# Designing a minibinder for a Chitinophagaceae ECF-type sigma factor sensor

The binder covers a helical surface of the Chitinophagaceae sensor of ECF-type sigma factor, where leucines and isoleucines lie among many arginines and lysines. It is a 65-residue minibinder with three helices. All structures and binding outcomes here are computational estimates, and none has been measured.

Target sequence: MKRILPFVILFTLSFAYSTQAQRSQSEKIEALKIAFLTERLQLTSSEAQQFWPVYQSYQNEVKGLRVDRKDGDILENEEKLLAIKKKYRPSFEKVIGADKTSRLYQAEKDFRTVLIKRLRNQRKN

Starting binder: SEEQMFQLLAFMKFLLEIIKVDGEDIEDPEELRKDFEEIVEEAREAGMPEELLEEIERQIEEVFN

Modelled complex:
Amino acid sequence: MKRILPFVILFTLSFAYSTQAQRSQSEKIEALKIAFLTERLQLTSSEAQQFWPVYQSYQNEVKGLRVDRKDGDILENEEKLLAIKKKYRPSFEKVIGADKTSRLYQAEKDFRTVLIKRLRNQRKN
Amino acid sequence: SEEQMFQLLAFMKFLLEIIKVDGEDIEDPEELRKDFEEIVEEAREAGMPEELLEEIERQIEEVFN
Repeated sequence: MKRILPFVILFTLSFAYSTQAQRSQSEKIEALKIAFLTERLQLTSSEAQQFWPVYQSYQNEVKGLRVDRKDGDILENEEKLLAIKKKYRPSFEKVIGADKTSRLYQAEKDFRTVLIKRLRNQRKN
Repeated sequence: SEEQMFQLLAFMKFLLEIIKVDGEDIEDPEELRKDFEEIVEEAREAGMPEELLEEIERQIEEVFN
């Protein structure tokens, strides 16, 4: 009985740590995206604080479009995505300026490229 | 290690969500799809839970179809 208690405590602590790390993995990756885009766009602290709520709203609309997508109409989906981008462009420009807004979409592509490289490198090990 | 495989699968799930949400150009999508499918098979051979792998396979289909 007493010899099992230290093992049970160690196991439950290890399990809790592993579970929390796994559940928070998407939060850590989201934090990485925030840090990446902030650095890549050279956002000041003030710009970053104003940018991220707008970016989250934009991402939620794009995600909503993908969830509601009917298959087979590529042109309609592209038109809806462009409409969302045009809708949010003034909001982004207001908080980070036109120059940084024009670089946003390339910065998103750069982030995907970094993640794909990391995936491939982690797989090889 | 089993932990490394869980980390790899977590990365892959997040990457699939980013691609799904962004929806723009994927450079060489057939090669990327092949990479994802191979990782799933490696995870299956390593004994990862089948329910997790099937969910990831559904996400791959959503992104590439």

Each round mutates the incumbent, the best design so far, and the mutations carry forward only if the variant replaces it. Target residues are labelled as such; all others are the binder's.

Round 1. F14->W enlarges a helix 1 residue resting on target I29, and I39->V trims a helix 2 residue lying against target L119 and R123. The pair is expected to hurt. W14 adds target F111 and L115, but I18 loses target F111 and V39 no longer reaches target L119. The larger ring may simply displace a neighbour.

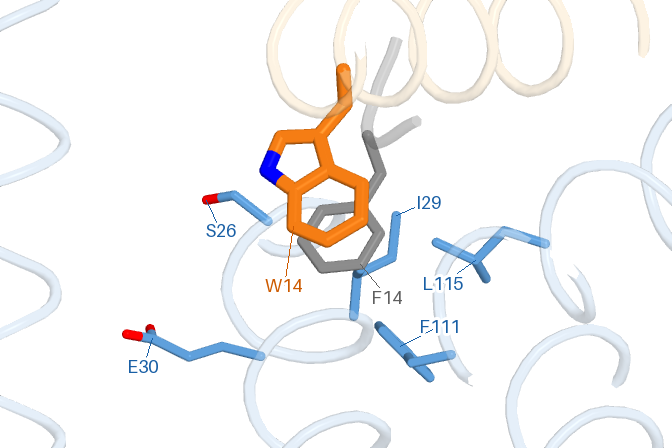
F14->W near target I29, F111 and L115, with the old side chain gray, the new one orange and target residues blue. Each close-up shows one of several predicted models, with close polar atoms joined by dashes; only those that persist from model to model count as bonds in the text.

Round 2. F6->T changes a residue with no steady target contact, while F36->W and I39->G change two that meet target L119. The variant comes out far behind in the prediction, with no reliable placement on the target. Adding bulk at 36 while stripping the side chain at 39 plausibly spoils this hydrophobic patch, and glycine can also weaken a helix.

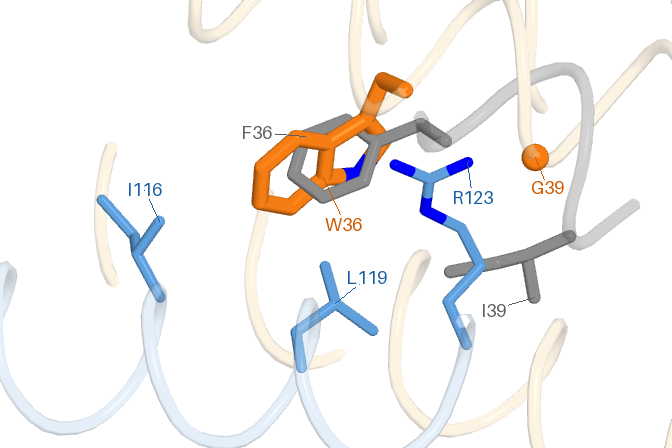
F36->W and I39->G beside target I116, L119 and R123.

Round 3. Q7->L and A10->Y replace residues that graze target Q22 or Q25, more exactly Q122 for Q7 and Q25 for A10; L15->F replaces one nestled among target L115, I116 and L119. Together they are expected to hurt badly. No dependable complex emerges, perhaps because the added rings crowd the face of helix 1.

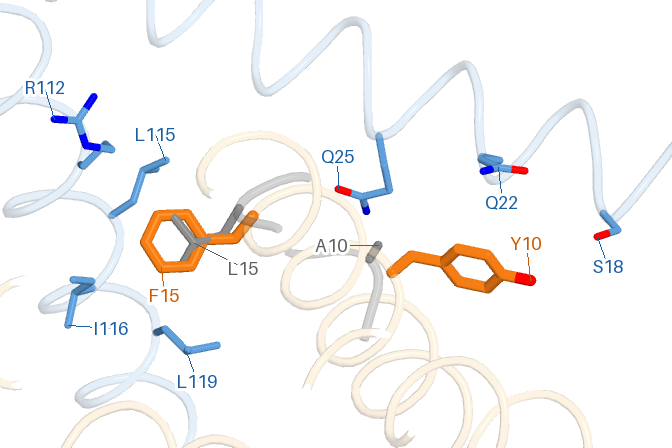
L15->F and A10->Y with target Q22, Q25, L115, I116 and L119.

Round 4. E24->K reverses a loop charge paired with target K85, L32->K puts a charge where leucine meets target I116, and E62->K alters a faint contact with target R69. The prediction puts this far behind and cannot place the binder confidently. Extra lysines probably suit this basic surface poorly, though their separate effects are unknown.

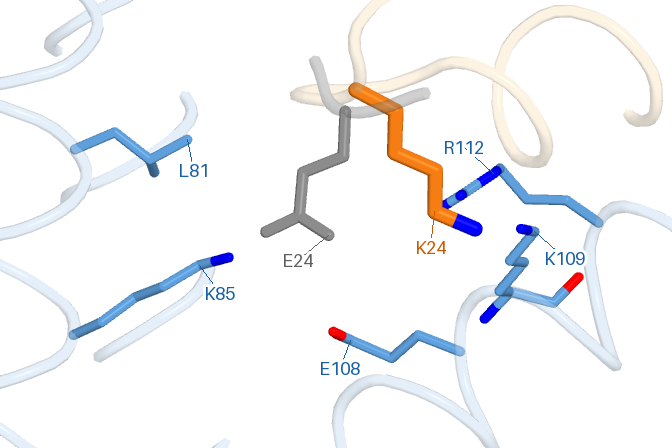
E24->K laid onto the earlier design's pose, near target K85, K109 and R112.

Round 5. I18->L changes a contact with target F111 and R112, E24->W removes the salt bridge to target K85, and E31->D shortens an acid brushing target R120. The result is about level in the prediction. L18 only skims target L115, but W24 lies against target R112 and I116, and D31 pairs with target R120. Gains and losses appear to cancel.

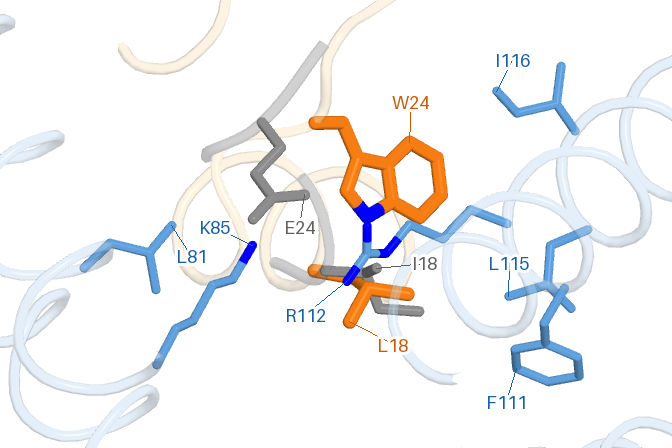
E24->W and I18->L among target K85, F111, R112 and I116.

Round 6. F14->N swaps the ring on target I29 for a small amide, and D35->T removes salt bridges to target R120 and R123. This comes out far ahead in the prediction and becomes the incumbent. The binder shifts: N14 hydrogen-bonds to the backbone of target Q22 and sits against target S26 and I29, F6 reaches target S18, and A10 meets target A21 and Q22. T35 makes only glancing contacts. The smaller, polar residue at 14 may let helix 1 settle closer, although neither mutation is tested alone.

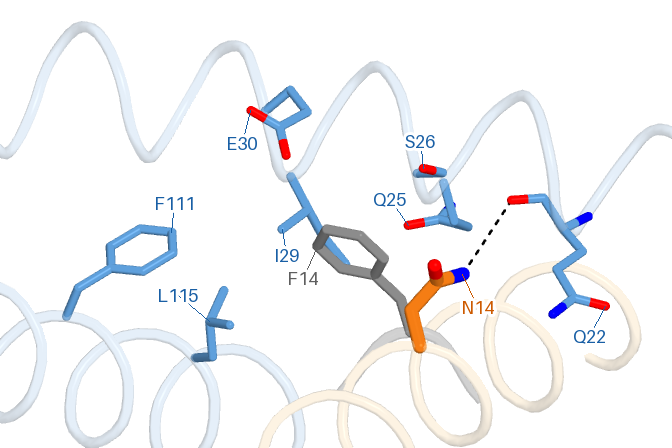
F14->N beside target Q22, S26 and I29.

Round 7. L8->H replaces a light contact with target L119 and Q122, and E51->P changes a helix 3 residue grazing target F11. Little change is expected, and the incumbent stays. H8 engages target L119, Q122 and R123, while P51 rests on target F11. These fuller contacts bring no evident benefit.

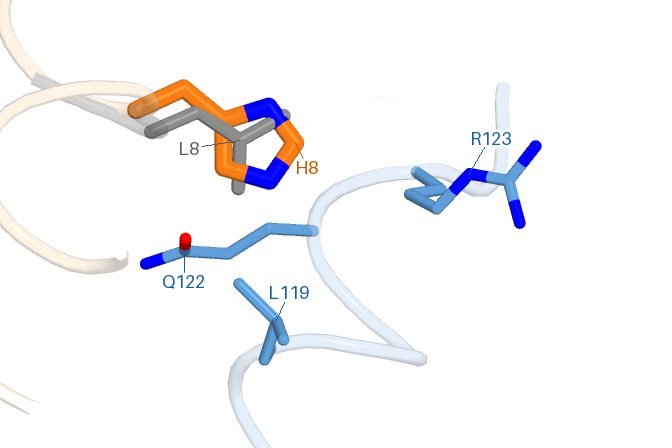
L8->H with target L119, Q122 and R123.

Round 8. I18->W enlarges the residue against target R112, and P49->L changes a loop residue just reaching target S14. The pair is expected to hurt severely, leaving the binding position uncertain. Tryptophan may be too large here, or the loop may need the rigidity of proline.

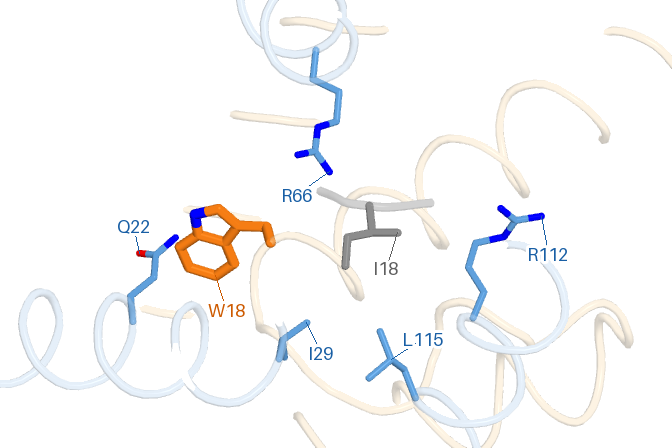
I18->W laid onto the earlier design's pose, near target I29, R112 and L115.

Round 9. K13->F removes a hydrogen bond to target Q22, and I18->A cuts back the contact with target R112. The variant falls far behind in the prediction, without a trustworthy pose. Phenylalanine cannot supply that bond and alanine probably leaves a gap. Together with the leucine and tryptophan variants, this suggests that position 18 prefers a medium-sized hydrophobic side chain.

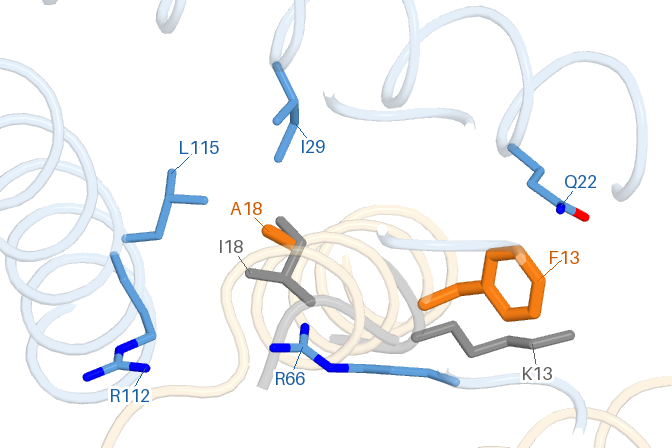
K13->F and I18->A near target Q22, R112 and L115.

Round 10. F6->V shrinks a residue lying on target Y17 and S18, and E38->S removes a salt bridge to target R123. The prediction is essentially unchanged. V6 still meets target Y17, S38 hydrogen-bonds to target R123, and the backbones of E27 and D28 bond to target R120. These substitutes may cover the losses.

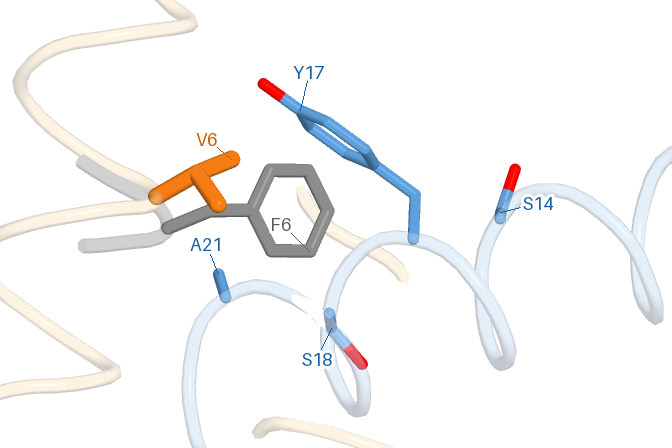
F6->V beside target Y17 and S18.

Round 11. K13->Y changes the hydrogen-bonding partner of target Q22, D25->L removes a salt bridge to target K109, and F36->L shrinks the contact with target L119. The set is expected to hurt considerably. Y13 touches target Q22 without bonding, and E17 loses its bond there too. L25 makes a backbone hydrogen bond to target R112, while L36 hardly reaches target L119. Both polar and hydrophobic losses probably contribute.

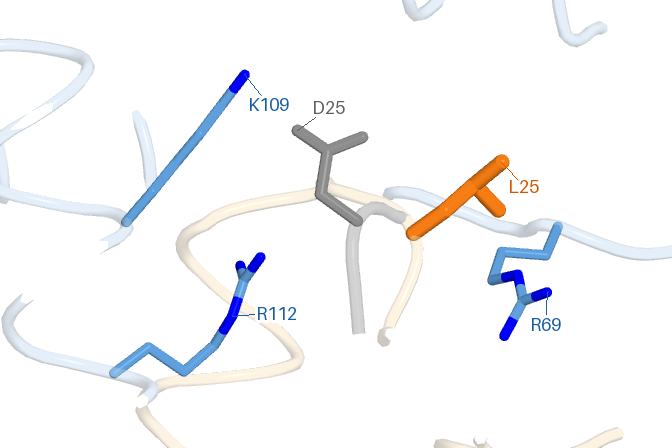
D25->L near target K109 and R112.

Round 12. D22->F replaces an acid that touches target L81 and pairs with target K85 and R112, despite lying near target E108. E38->K reverses the charge facing target R123. The design comes out far behind in the prediction. F22 contacts target V62, L81 and R112, K38 finds no steady partner, and D25 loses its salt bridge to target K109. Hydrophobic contact seems a poor exchange for these charge pairs.

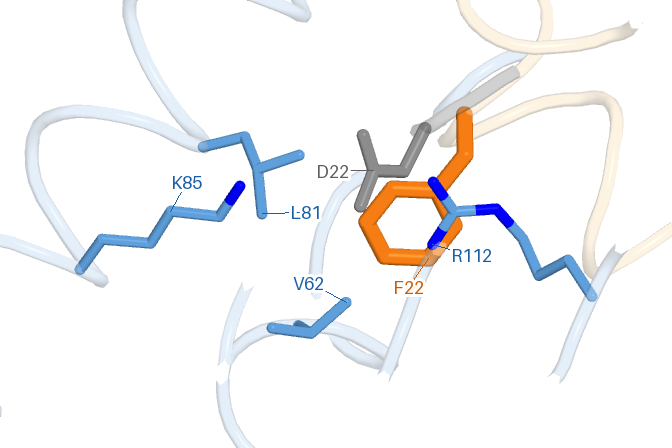
D22->F among target V62, L81, K85 and R112.

Round 13. F11->Y adds a hydroxyl to a ring surrounded by target Q25, I29, L115, R118 and L119. L15->M changes its neighbour against target L115, I116 and L119. These conservative mutations are expected to hurt greatly. Both residues keep their partners, and Y11 even bonds to the backbone of target L115, but A10 loses contact with target Q22, and K13 and N14 lose their hydrogen bonds to it. A small change in the core may nudge helix 1 out of position.

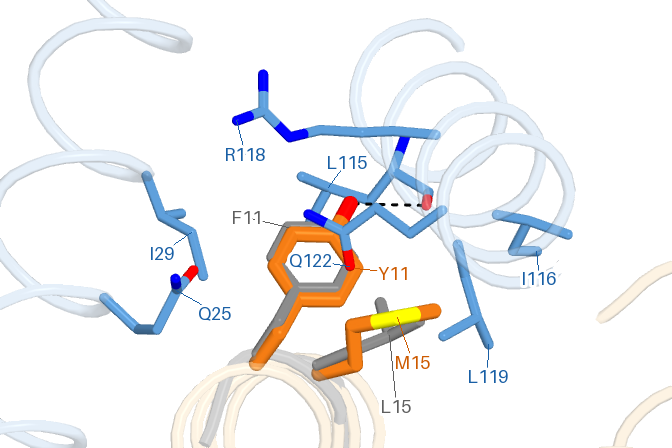
F11->Y and L15->M with target I29, L115, I116, R118 and L119.

Round 14. L32->R replaces the leucine on target I116, and T35->I changes a residue skimming target L119 and R123. The prediction leaves the variant far behind, with no convincing docked arrangement. As with lysine in round 4, a positive charge at 32 may be unwelcome on a hydrophobic patch bordered by arginines, although both cases include other mutations.

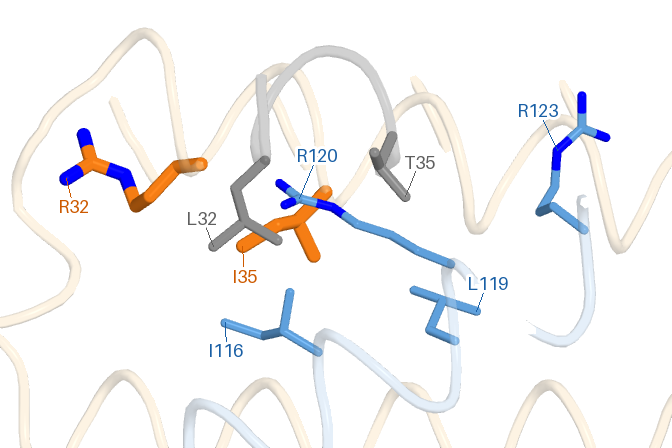
T35->I and L32->R near target I116, L119, R120 and R123.

Round 15. E3->D shortens a residue against target Y17, and E42->K reverses an acid paired with target R123. The mutations are expected neither to help nor to hurt appreciably. D3 hydrogen-bonds to target Y17, and K42 and E38 form no salt bridge to target R123. K13 and E17 also lose their bonds to target Q22. New contacts from M12 to target L119 and I19 to target I116 may compensate.

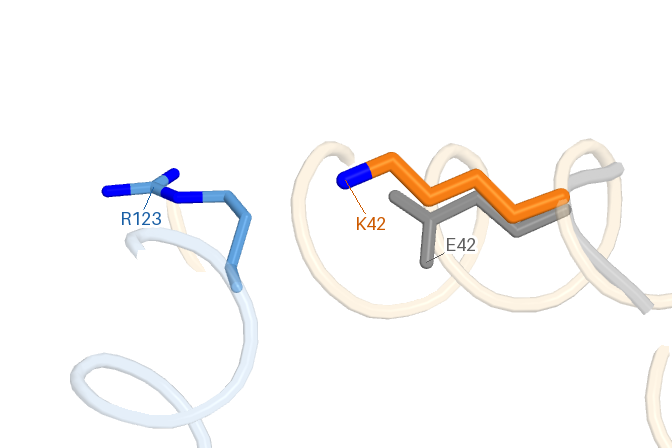
E42->K beside target R123.

Round 16. Q7->S shortens a hydrogen-bonding partner of target Q25, E24->F removes an acid now close to target E78, and D25->G removes the salt bridge to target K109. This comes out behind in the prediction. S7 keeps its bond, but F24 and G25 only brush target R112. Losing the acid at 25, as in round 11, may outweigh any relief from repulsion at 24.

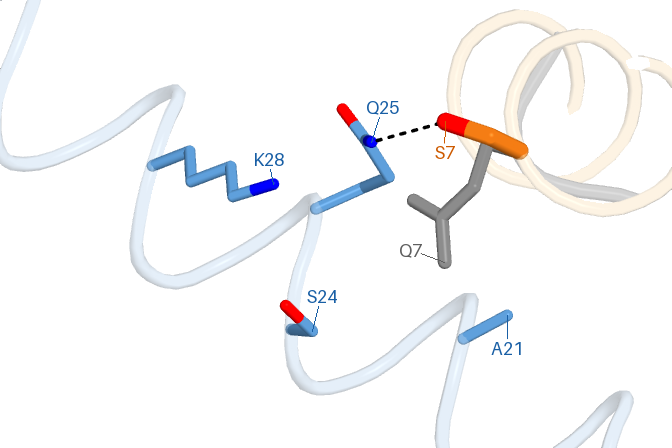
Q7->S near target A21, Q25 and K28.

Round 17. E24->R reverses the charge near target E78, and T35->E places an acid where threonine scarcely meets target L119 and R123. The pair is expected to help, and it becomes the incumbent. R24 forms a salt bridge with target E78, and E35 takes over from E31 in pairing with target R120. Turning repulsion into attraction is a likely contributor. The lysine tried in round 4 belongs to the earlier pose, in which position 24 faces target K85.

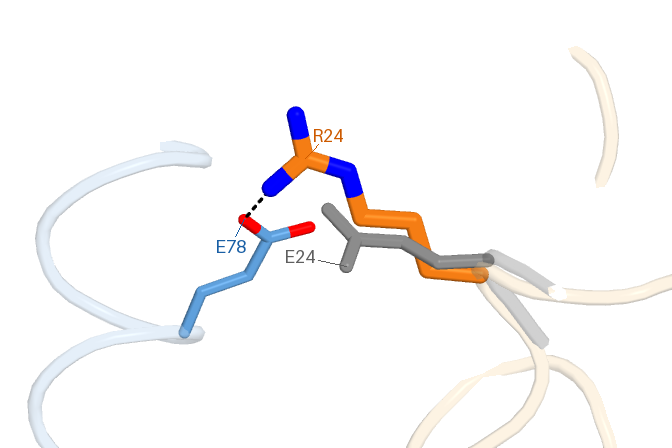
E24->R beside target E78.

Round 18. K13->R changes the hydrogen bond donor to target Q22, D22->F removes the acid paired with target K85 and R112, and E42->L removes a salt bridge to target R123. The variant lands far behind in the prediction. The binder moves, leaving F22 against target V114 and both R13 and L42 without steady contacts. This second setback involving F22 suggests that the aspartate helps hold the binder in place.

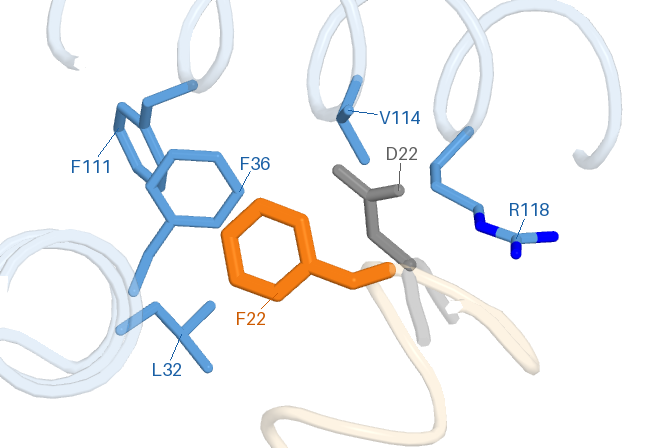
D22->F with the old binder laid onto the new pose, near target F111, V114 and R118.

Round 19. K20->I replaces a residue that touches target R69 and bonds to it through the backbone. V21->D adds an acid against target V62 and R66, and E27->D shortens a loop residue with no steady partner. The set comes out ahead in the prediction and is kept. I20 rests on target R66, D21 forms a salt bridge with that arginine, and D27 pairs with target K109. D22 trades its salt bridge to target K85 for one to target K33 and hydrogen-bonds to target Q59. Better charge matching is the likely reason, with no single mutation isolated.

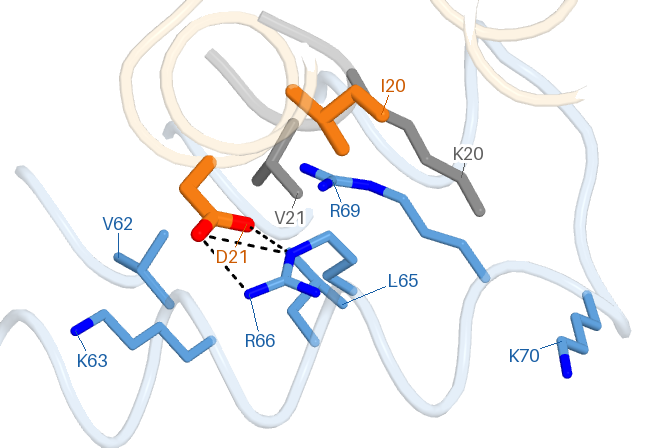
V21->D and K20->I near target V62, K63, R66 and R69.

The best design overall is the one from round 19. It carries F14->N, K20->I, V21->D, E24->R, E27->D and D35->E (by way of threonine), and comes out far ahead of the start in the prediction, with a confidently modelled interface.

Final binder: SEEQMFQLLAFMKNLLEIIIDDGRDIDDPEELRKEFEEIVEEAREAGMPEELLEEIERQIEEVFN

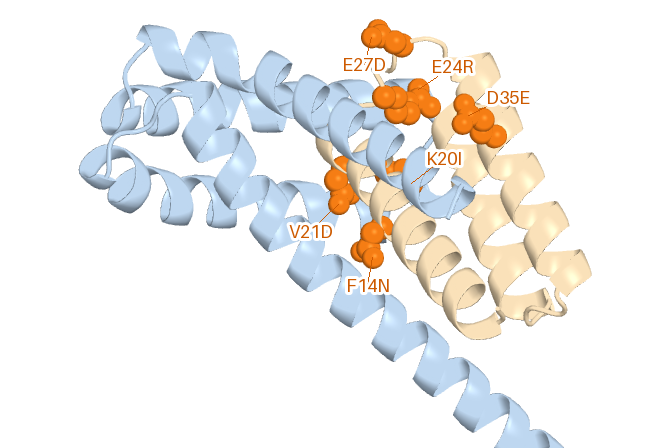
The final complex, with the target pale blue, the binder pale orange and side chains that differ from the start as orange spheres.

The predictions favor a closely fitted hydrophobic core, though every lesson rests on combined mutations. F11 and L15 cover the patch around target L115, with L32, F36 and I39 extending over target I116 and L119, and a medium-sized hydrophobic residue at 18 meets target R112. Beside this core, they favor a small amide at 14 that bonds to the backbone of target Q22, with K13 retained nearby.

Around the core, the predictions favor charges matched to their local partners: acids at 21 for target R66, 22 for target K33, 25 and 27 for target K109, and 35 for target R120, but arginine at 24 for target E78. Positions 3, 6, 8, 38 and 42 appear more tolerant. The changes to avoid, by these estimates, are extra bulk or altered shape in the core, positive charge at 32, aromatic rings at 13 or 22, and loss of the acid at 25.